An exposed tyrosine stood out on this DUF2284 domain-containing protein, on a helical surface with greasy side chains beside it and arginines and lysines around the edges. The starting design was a 91-residue minibinder. Everything here was computed: the structures were predictions, and the binding verdicts came from scoring their interfaces, with nothing measured.

Target sequence: MEKILPVKGELSIDMRARQWCELPYPNHPKGCPNYNKRKTCPPIVSTVKERFDLQKPLWVGVVDFDLAAHMERMREKHPDWSARQLACVLYWQAGVNRRLKDLTLSFHKKNKGTIYTLCPEAMGVHVLKTMRRLGFNIRRNPTQIVYKVSLIGYPK

Starting binder: GDPPIPDPEEFEEMLSNIEEMSAEEVELLLKNIRNYAKRNGISEKALERLRRLVIRYFKMLEEIADEEELKREGRKAARILKRAFRRMANQ

In silico complex, binder last:
């Protein structure tokens, strides 16, 4: 699935989500390793309220990834790997992030004057709560389907 | 358990996405390349040559703010790095 969806109602905001700018790695159990090191990570990156006009249209870009199916394919190649090794983000996350970026940029190019973020969590968006309001069953530590989410809107 | 060691096709797929990798993902990739080289008897010189290229292109890509430029430069880097990986792997 690769979809652009309008945000109906209010965007869920929780500044604690900025601490959840983490990429799950087998060797990184906590925190965003890029914290205070990149322009797109906290505390350097702006908050969503500072950058986006929340009174104008907002959209989310959504891509999914069948992690369970990926792990089964990896088990066929690596029958002796643990579940953690089979789920290792190095094998799939960059590709899924590319799918999200391509979807988001395509919409942005067609909708002049918009801005976007590929990491709304880093800007204080409570992605889980926002996506649950849109009807998605999203978990922080998924075991079957992974969703990646972008935000698109207009500058403040 | 032991760190996973990708097969060559898995390495090339990872390199195809270099512009989407975090610093931590690149560190893990380099660790896996080293383990691959050790298992296959590849010289330290050949390994270091590839390692330097990965780091160089990753650092260059980190400095690109424009997403369209990053995508273009990422594709160029991926082609170069995959070729360099194949050269190392065929030692």
């Amino acid at each position: 699935m690769e979809k652009i969806l309008p945000v109906k109602g209010e965007l869920s905001i929780d500044m604690r989500a900025r601490q959840w700018c983490e990429l799950p790695y087998p060797n990184h159990p906590k925190g965003c390793p890029n914290y205070n090191k990149r322009k797109t990570c906290p505390p350097i990156v702006s908050t969503v309220k500072e950058r986006f006009d929340l009174q104008k249209p907002l959209w989310v870009g959504v891509v999914d990834f069948d992690l369970a199916a990926h792990m089964e394919r990896m088990r066929e190649k690596h029958p002796d790997w643990s579940a953690r090794q089979l789920a290792c983000v190095l094998y799939w996350q960059a590709g899924v992030n590319r799918r999200l970026k391509d979807l988001t940029l395509s919409f942005h190019k067609k909708n002049k004057g918009t801005i976007y973020t590929l990491c709304p969590e880093a800007m204080g968006v409570h992605v889980l709560k926002t996506m649950r309001r849109l009807g998605f069953n999203i978990r922080r530590n998924p075991t079957q389907i992974v969703y990646k989410v972008s935000l698109i809107g207009y500058p403040k | 358990g032991d760190p996973p060691i990708p097969d060559p096709e898995e390495f090339e797929e990872m390199l195809s996405n270099i512009e989407e990798m975090s610093a931590e993902e690149v560190e893990l990739l380099l660790k896996n390349i080293r383990n691959y080289a050790k298992r296959n008897g590849i010289s330290e010189k050949a390994l270091e040559r590839l390692r330097r290229l990965v780091i160089r292109y990753f650092k260059m890509l980190e400095e690109i703010a424009d997403e369209e430029e990053l995508k273009r430069e990422g594709r160029k880097a991926a082609r170069i790095l995959k070729r360099a990986f194949r050269r190392m792997a065929n030692q």

The first variant changed the binder's glutamate 24 to serine, leucine 28 to tryptophan and glutamate 68 to lysine, and it was inferior to the starting design by the score. Glu24 had rested against the target's His28 and Pro33, Leu28 against Leu90, and Glu68 had only grazed Lys109. The variant could not be placed reliably. Tryptophan may have been too bulky, but no substitution was isolated.

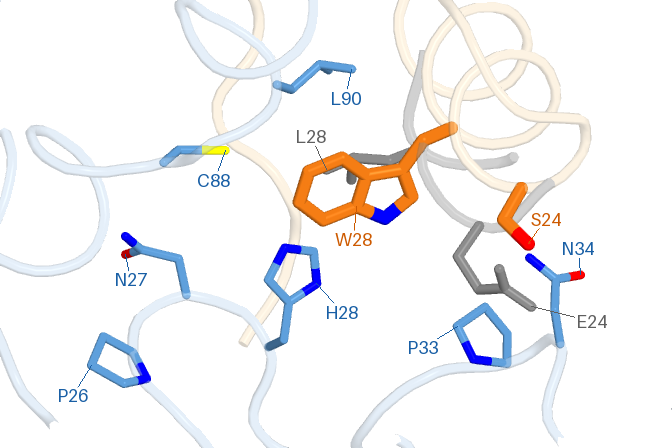
Glutamate 24 to serine and leucine 28 to tryptophan near the target's His28, Pro33 and Leu90, with old side chains gray, new ones orange and target residues blue. Throughout, dashed lines are the polar contacts of just the one model drawn; some don't hold up in repeat predictions, and the text doesn't count them.

Changing glutamate 10 to arginine had a strongly negative predicted effect. In the first helix, Glu10 had formed a salt bridge with the target's Lys77, hydrogen-bonded to His78 and leaned on Tyr91, the exposed tyrosine. Arginine left the binding mode uncertain, plausibly because it put a positive charge beside that lysine.

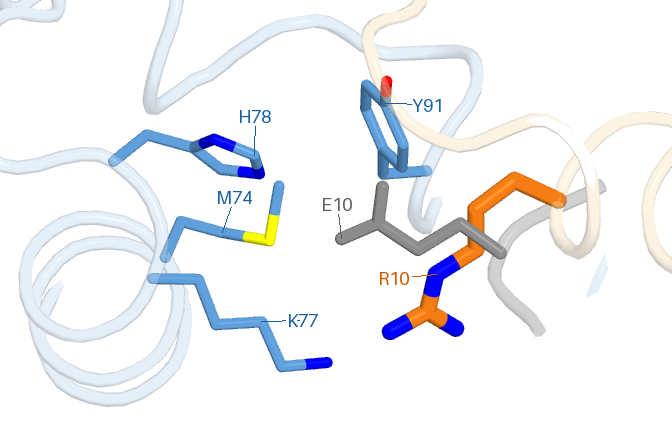
Glutamate 10 to arginine beside the target's Lys77, His78 and Tyr91.

With aspartate 7 to glycine and glutamate 19 to leucine, both in loops, the binder came out far behind in the prediction. Asp7 had no consistent partner, whereas Glu19 had paired with the target's Arg98. No dependable complex emerged; the lost charge pair or a floppier loop could have been responsible.

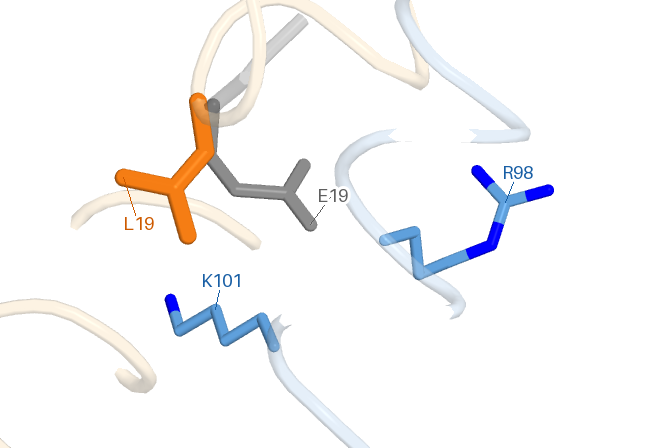
Glutamate 19 to leucine near the target's Arg98 and Lys101.

Glutamate 24 to serine with glutamate 25 to leucine was superior by the score, and became the current lead. In the second helix, Ser24 only brushed the target's Glu22, Tyr25, Pro33 and Asn34. Position 25 traded a hydrogen bond to Gln93 for nonpolar contact with Val89 and Leu90, and the binder's Asn32 also reached Leu90. Covering that greasy patch was a likely benefit, though the two substitutions shared the credit.

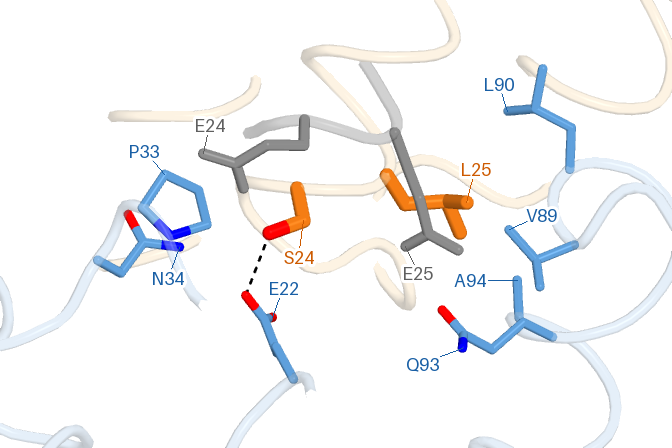
Glutamate 24 to serine and glutamate 25 to leucine, with the target's Glu22, Pro33, Val89, Leu90 and Gln93.

Next came methionine 14 to glutamate, glutamate 62 to serine and glutamate 67 to methionine, which together were much less likely to bind, by the model. Met14 had covered the target's Leu90 and Tyr91, while Glu62 and Glu67 had formed salt bridges with Arg38 and Lys101, respectively. The model found no trustworthy arrangement, and any of these losses could have mattered.

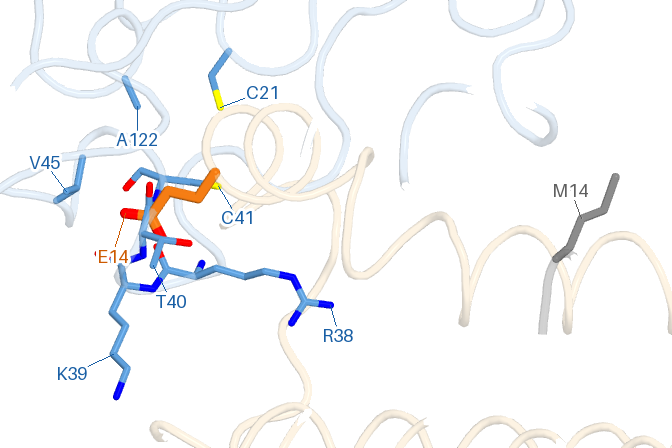
Methionine 14 to glutamate, in the variant laid onto the earlier design's pose, with the target's Arg38, Lys39 and Thr40 drawn.

Methionine 14 to alanine, on its own, was inferior by the score. Alanine still met the target's Leu90 and Tyr91, but the binder's Leu25 lost touch with Leu90. The longer side chain probably filled out this hydrophobic cluster better.

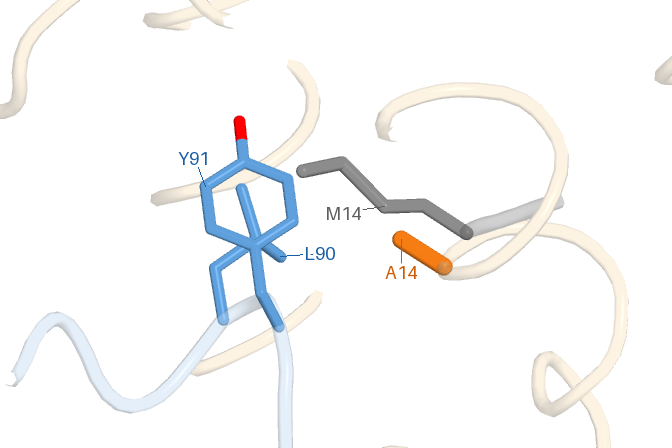
Methionine 14 to alanine against the target's Leu90 and Tyr91.

For asparagine 17 to leucine plus glutamate 20 to glutamine, the predicted effect was strongly negative. Both original residues had lain against the target's Ala94, with Asn17 hydrogen-bonding to Arg98 and Glu20 pairing with Lys101. The variant's placement was unreliable, perhaps because a hydrogen-bond acceptor and a negative charge left this basic region together.

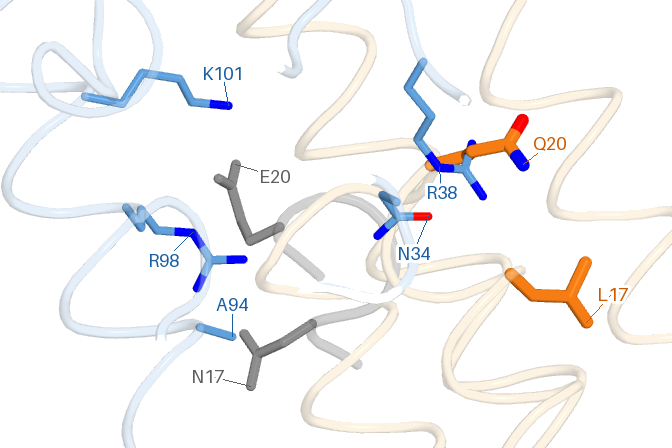
Asparagine 17 to leucine and glutamate 20 to glutamine, laid onto the earlier design's pose, near the target's Ala94, Arg98 and Lys101.

Isoleucine 5 to asparagine came out ahead in the prediction and was carried forward. Ile5 had skimmed the target's Trp81, and Asn5 made similarly faint contact with Trp81 and His78. However, the binder's Asp2 and Pro3 gained backbone hydrogen bonds to Gln85, suggesting that asparagine let the N-terminal loop settle more favorably.

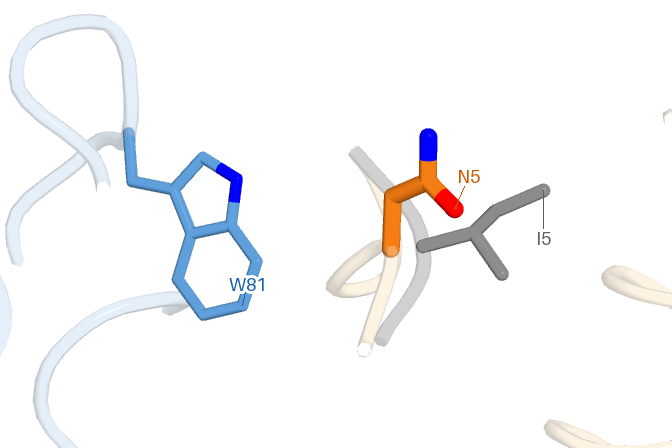
Isoleucine 5 to asparagine next to the target's Trp81.

Proline 3 to leucine left the score essentially level, and was set aside. The backbone hydrogen bond from position 3 to the target's Gln85 survived, as suited an interaction that needed no particular side chain, although the one from Asp2 disappeared.

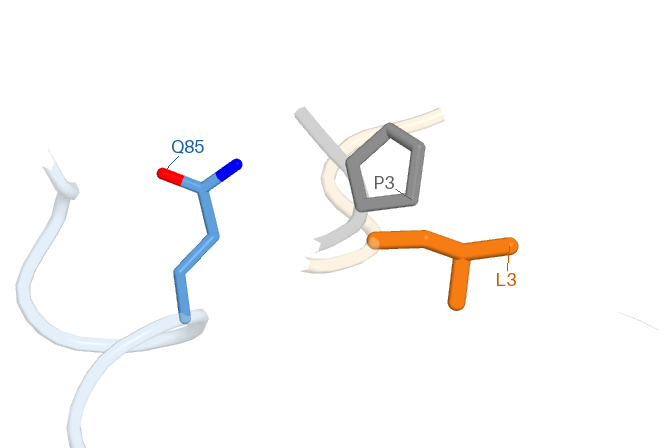
Proline 3 to leucine beside the target's Gln85.

Methionine 21 to alanine made the binder much less likely to bind, by the model. Met21 had only grazed the target's Ala94, and alanine made no lasting contact. The small contact changes did not explain so large a drop; methionine may have supported the binder's own fold between its first two helices.

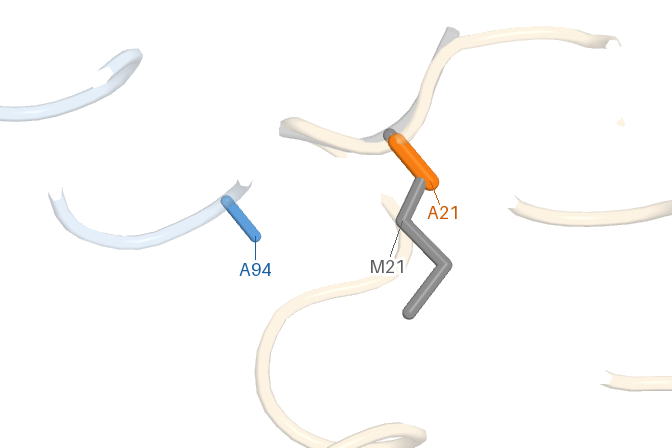
Methionine 21 to alanine near the target's Ala94.

Combining leucine 28 to methionine with glutamate 67 to glycine was far inferior by the score. Position 28 kept the target's Leu90 and exchanged Tyr25 for Val89. Gly67 gave up the salt bridge to Lys101 and most contact with Leu105, though it also removed a like-charge approach to Asp102. Those losses, and glycine's tendency to destabilize helices, made it the likelier but unproven cause.

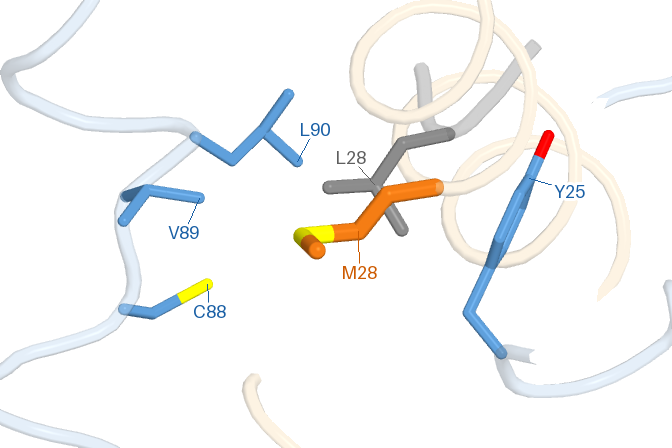
Leucine 28 to methionine among the target's Tyr25, Val89 and Leu90.

Glutamate 19 to aspartate had a roughly neutral predicted effect and was not kept. The shorter acid still formed the salt bridge to the target's Arg98, so charge seemed to matter more than reach.

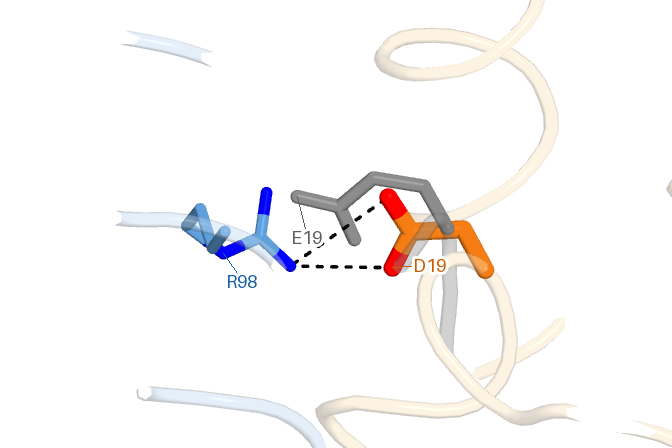
Glutamate 19 to aspartate facing the target's Arg98.

A variant with asparagine 5 to leucine and glutamate 20 to methionine fell behind in the prediction. Leu5 lightly touched the target's Trp81 and Tyr91, and the loop's backbone hydrogen bonds to Gln85 vanished. Met20 lay along Ala94, Asn97, Arg98 and Lys101, but could not replace glutamate's salt bridges to the last two. Either substitution could have carried the cost.

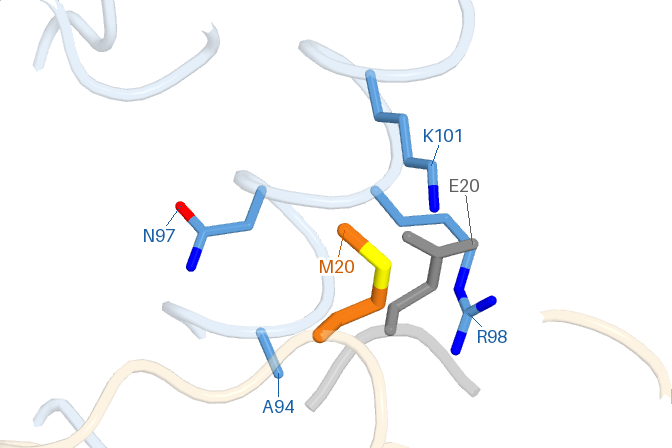
Glutamate 20 to methionine with the target's Ala94, Asn97, Arg98 and Lys101.

Glutamate 19 to isoleucine together with glutamate 27 to phenylalanine was much less likely to bind, by the model. Ile19 lost the salt bridge to the target's Arg98, while position 27 went from brushing Asn34 to resting on His28. The binder shifted, breaking Glu10's hydrogen bond to Tyr91. The new aromatic contact evidently did not offset the disruption.

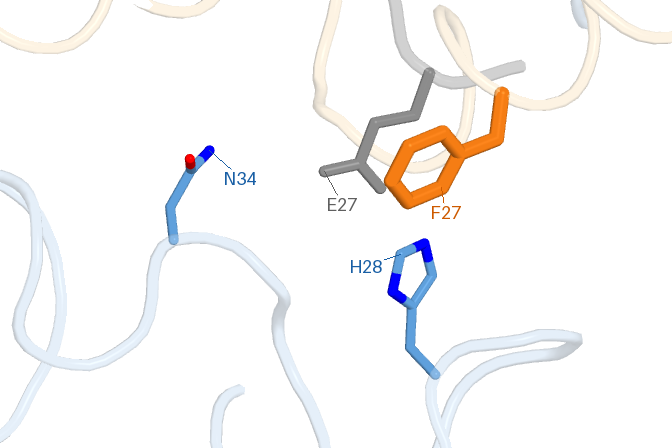
Glutamate 27 to phenylalanine near the target's His28 and Asn34.

Proline 3 to leucine, glutamate 20 to aspartate and asparagine 32 to methionine jointly had a positive predicted effect, and replaced the current lead. Leu3 retained the backbone bond to the target's Gln85. Asp20 kept the Arg98 salt bridge, lost the one to Lys101 and added a backbone hydrogen bond with Asn97. Met32 touched Cys88 as well as Leu90, and the binder's Leu25 gained contact with Gln93. Since Leu3 alone had been neutral, the gain probably involved Asp20, Met32 or both.

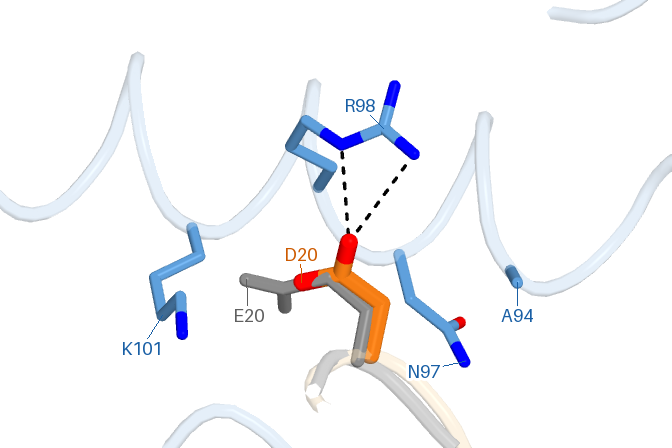
Glutamate 20 to aspartate with the target's Ala94, Asn97, Arg98 and Lys101.

That design was the best overall, far superior to the start by the score and with a confidently predicted interface. It carried Leu3, Asn5, Asp20, Ser24, Leu25 and Met32.

Final binder: GDLPNPDPEEFEEMLSNIEDMSASLVELLLKMIRNYAKRNGISEKALERLRRLVIRYFKMLEEIADEEELKREGRKAARILKRAFRRMANQ

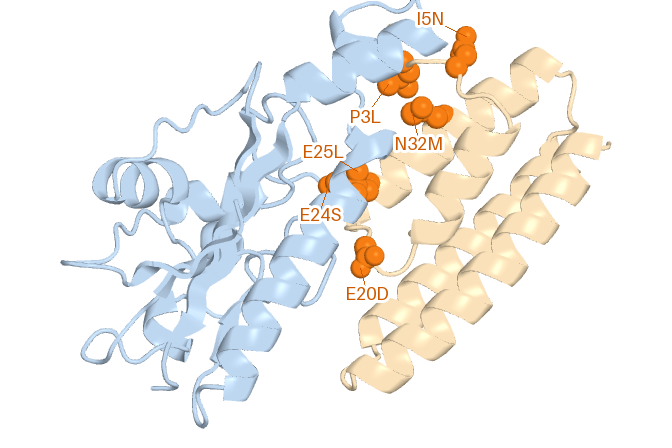
The final complex, with the target pale blue, the binder pale orange and side chains that differ from the start as orange spheres.

The predictions favored a hydrophobic center, with the binder's Met14, Leu25, Leu28, Leu29 and Met32 gathered around the target's Leu90 and Met14 also covering Tyr91. At the rim they favored acids: Glu10 for the target's Lys77, Asp20 for Arg98, Glu62 for Arg38 and Glu67 for Lys101, with only Glu10 tested alone. They also preferred asparagine at binder position 5, in a loop whose backbone met the target's Gln85.

The substitutions to avoid, by the model, were a positive charge at binder position 10 and alanine at 14 or 21. Removing the acid at 19, 20 or 67 always accompanied a worse prediction, though always alongside other changes, while aspartate was tolerated at both 19 and 20.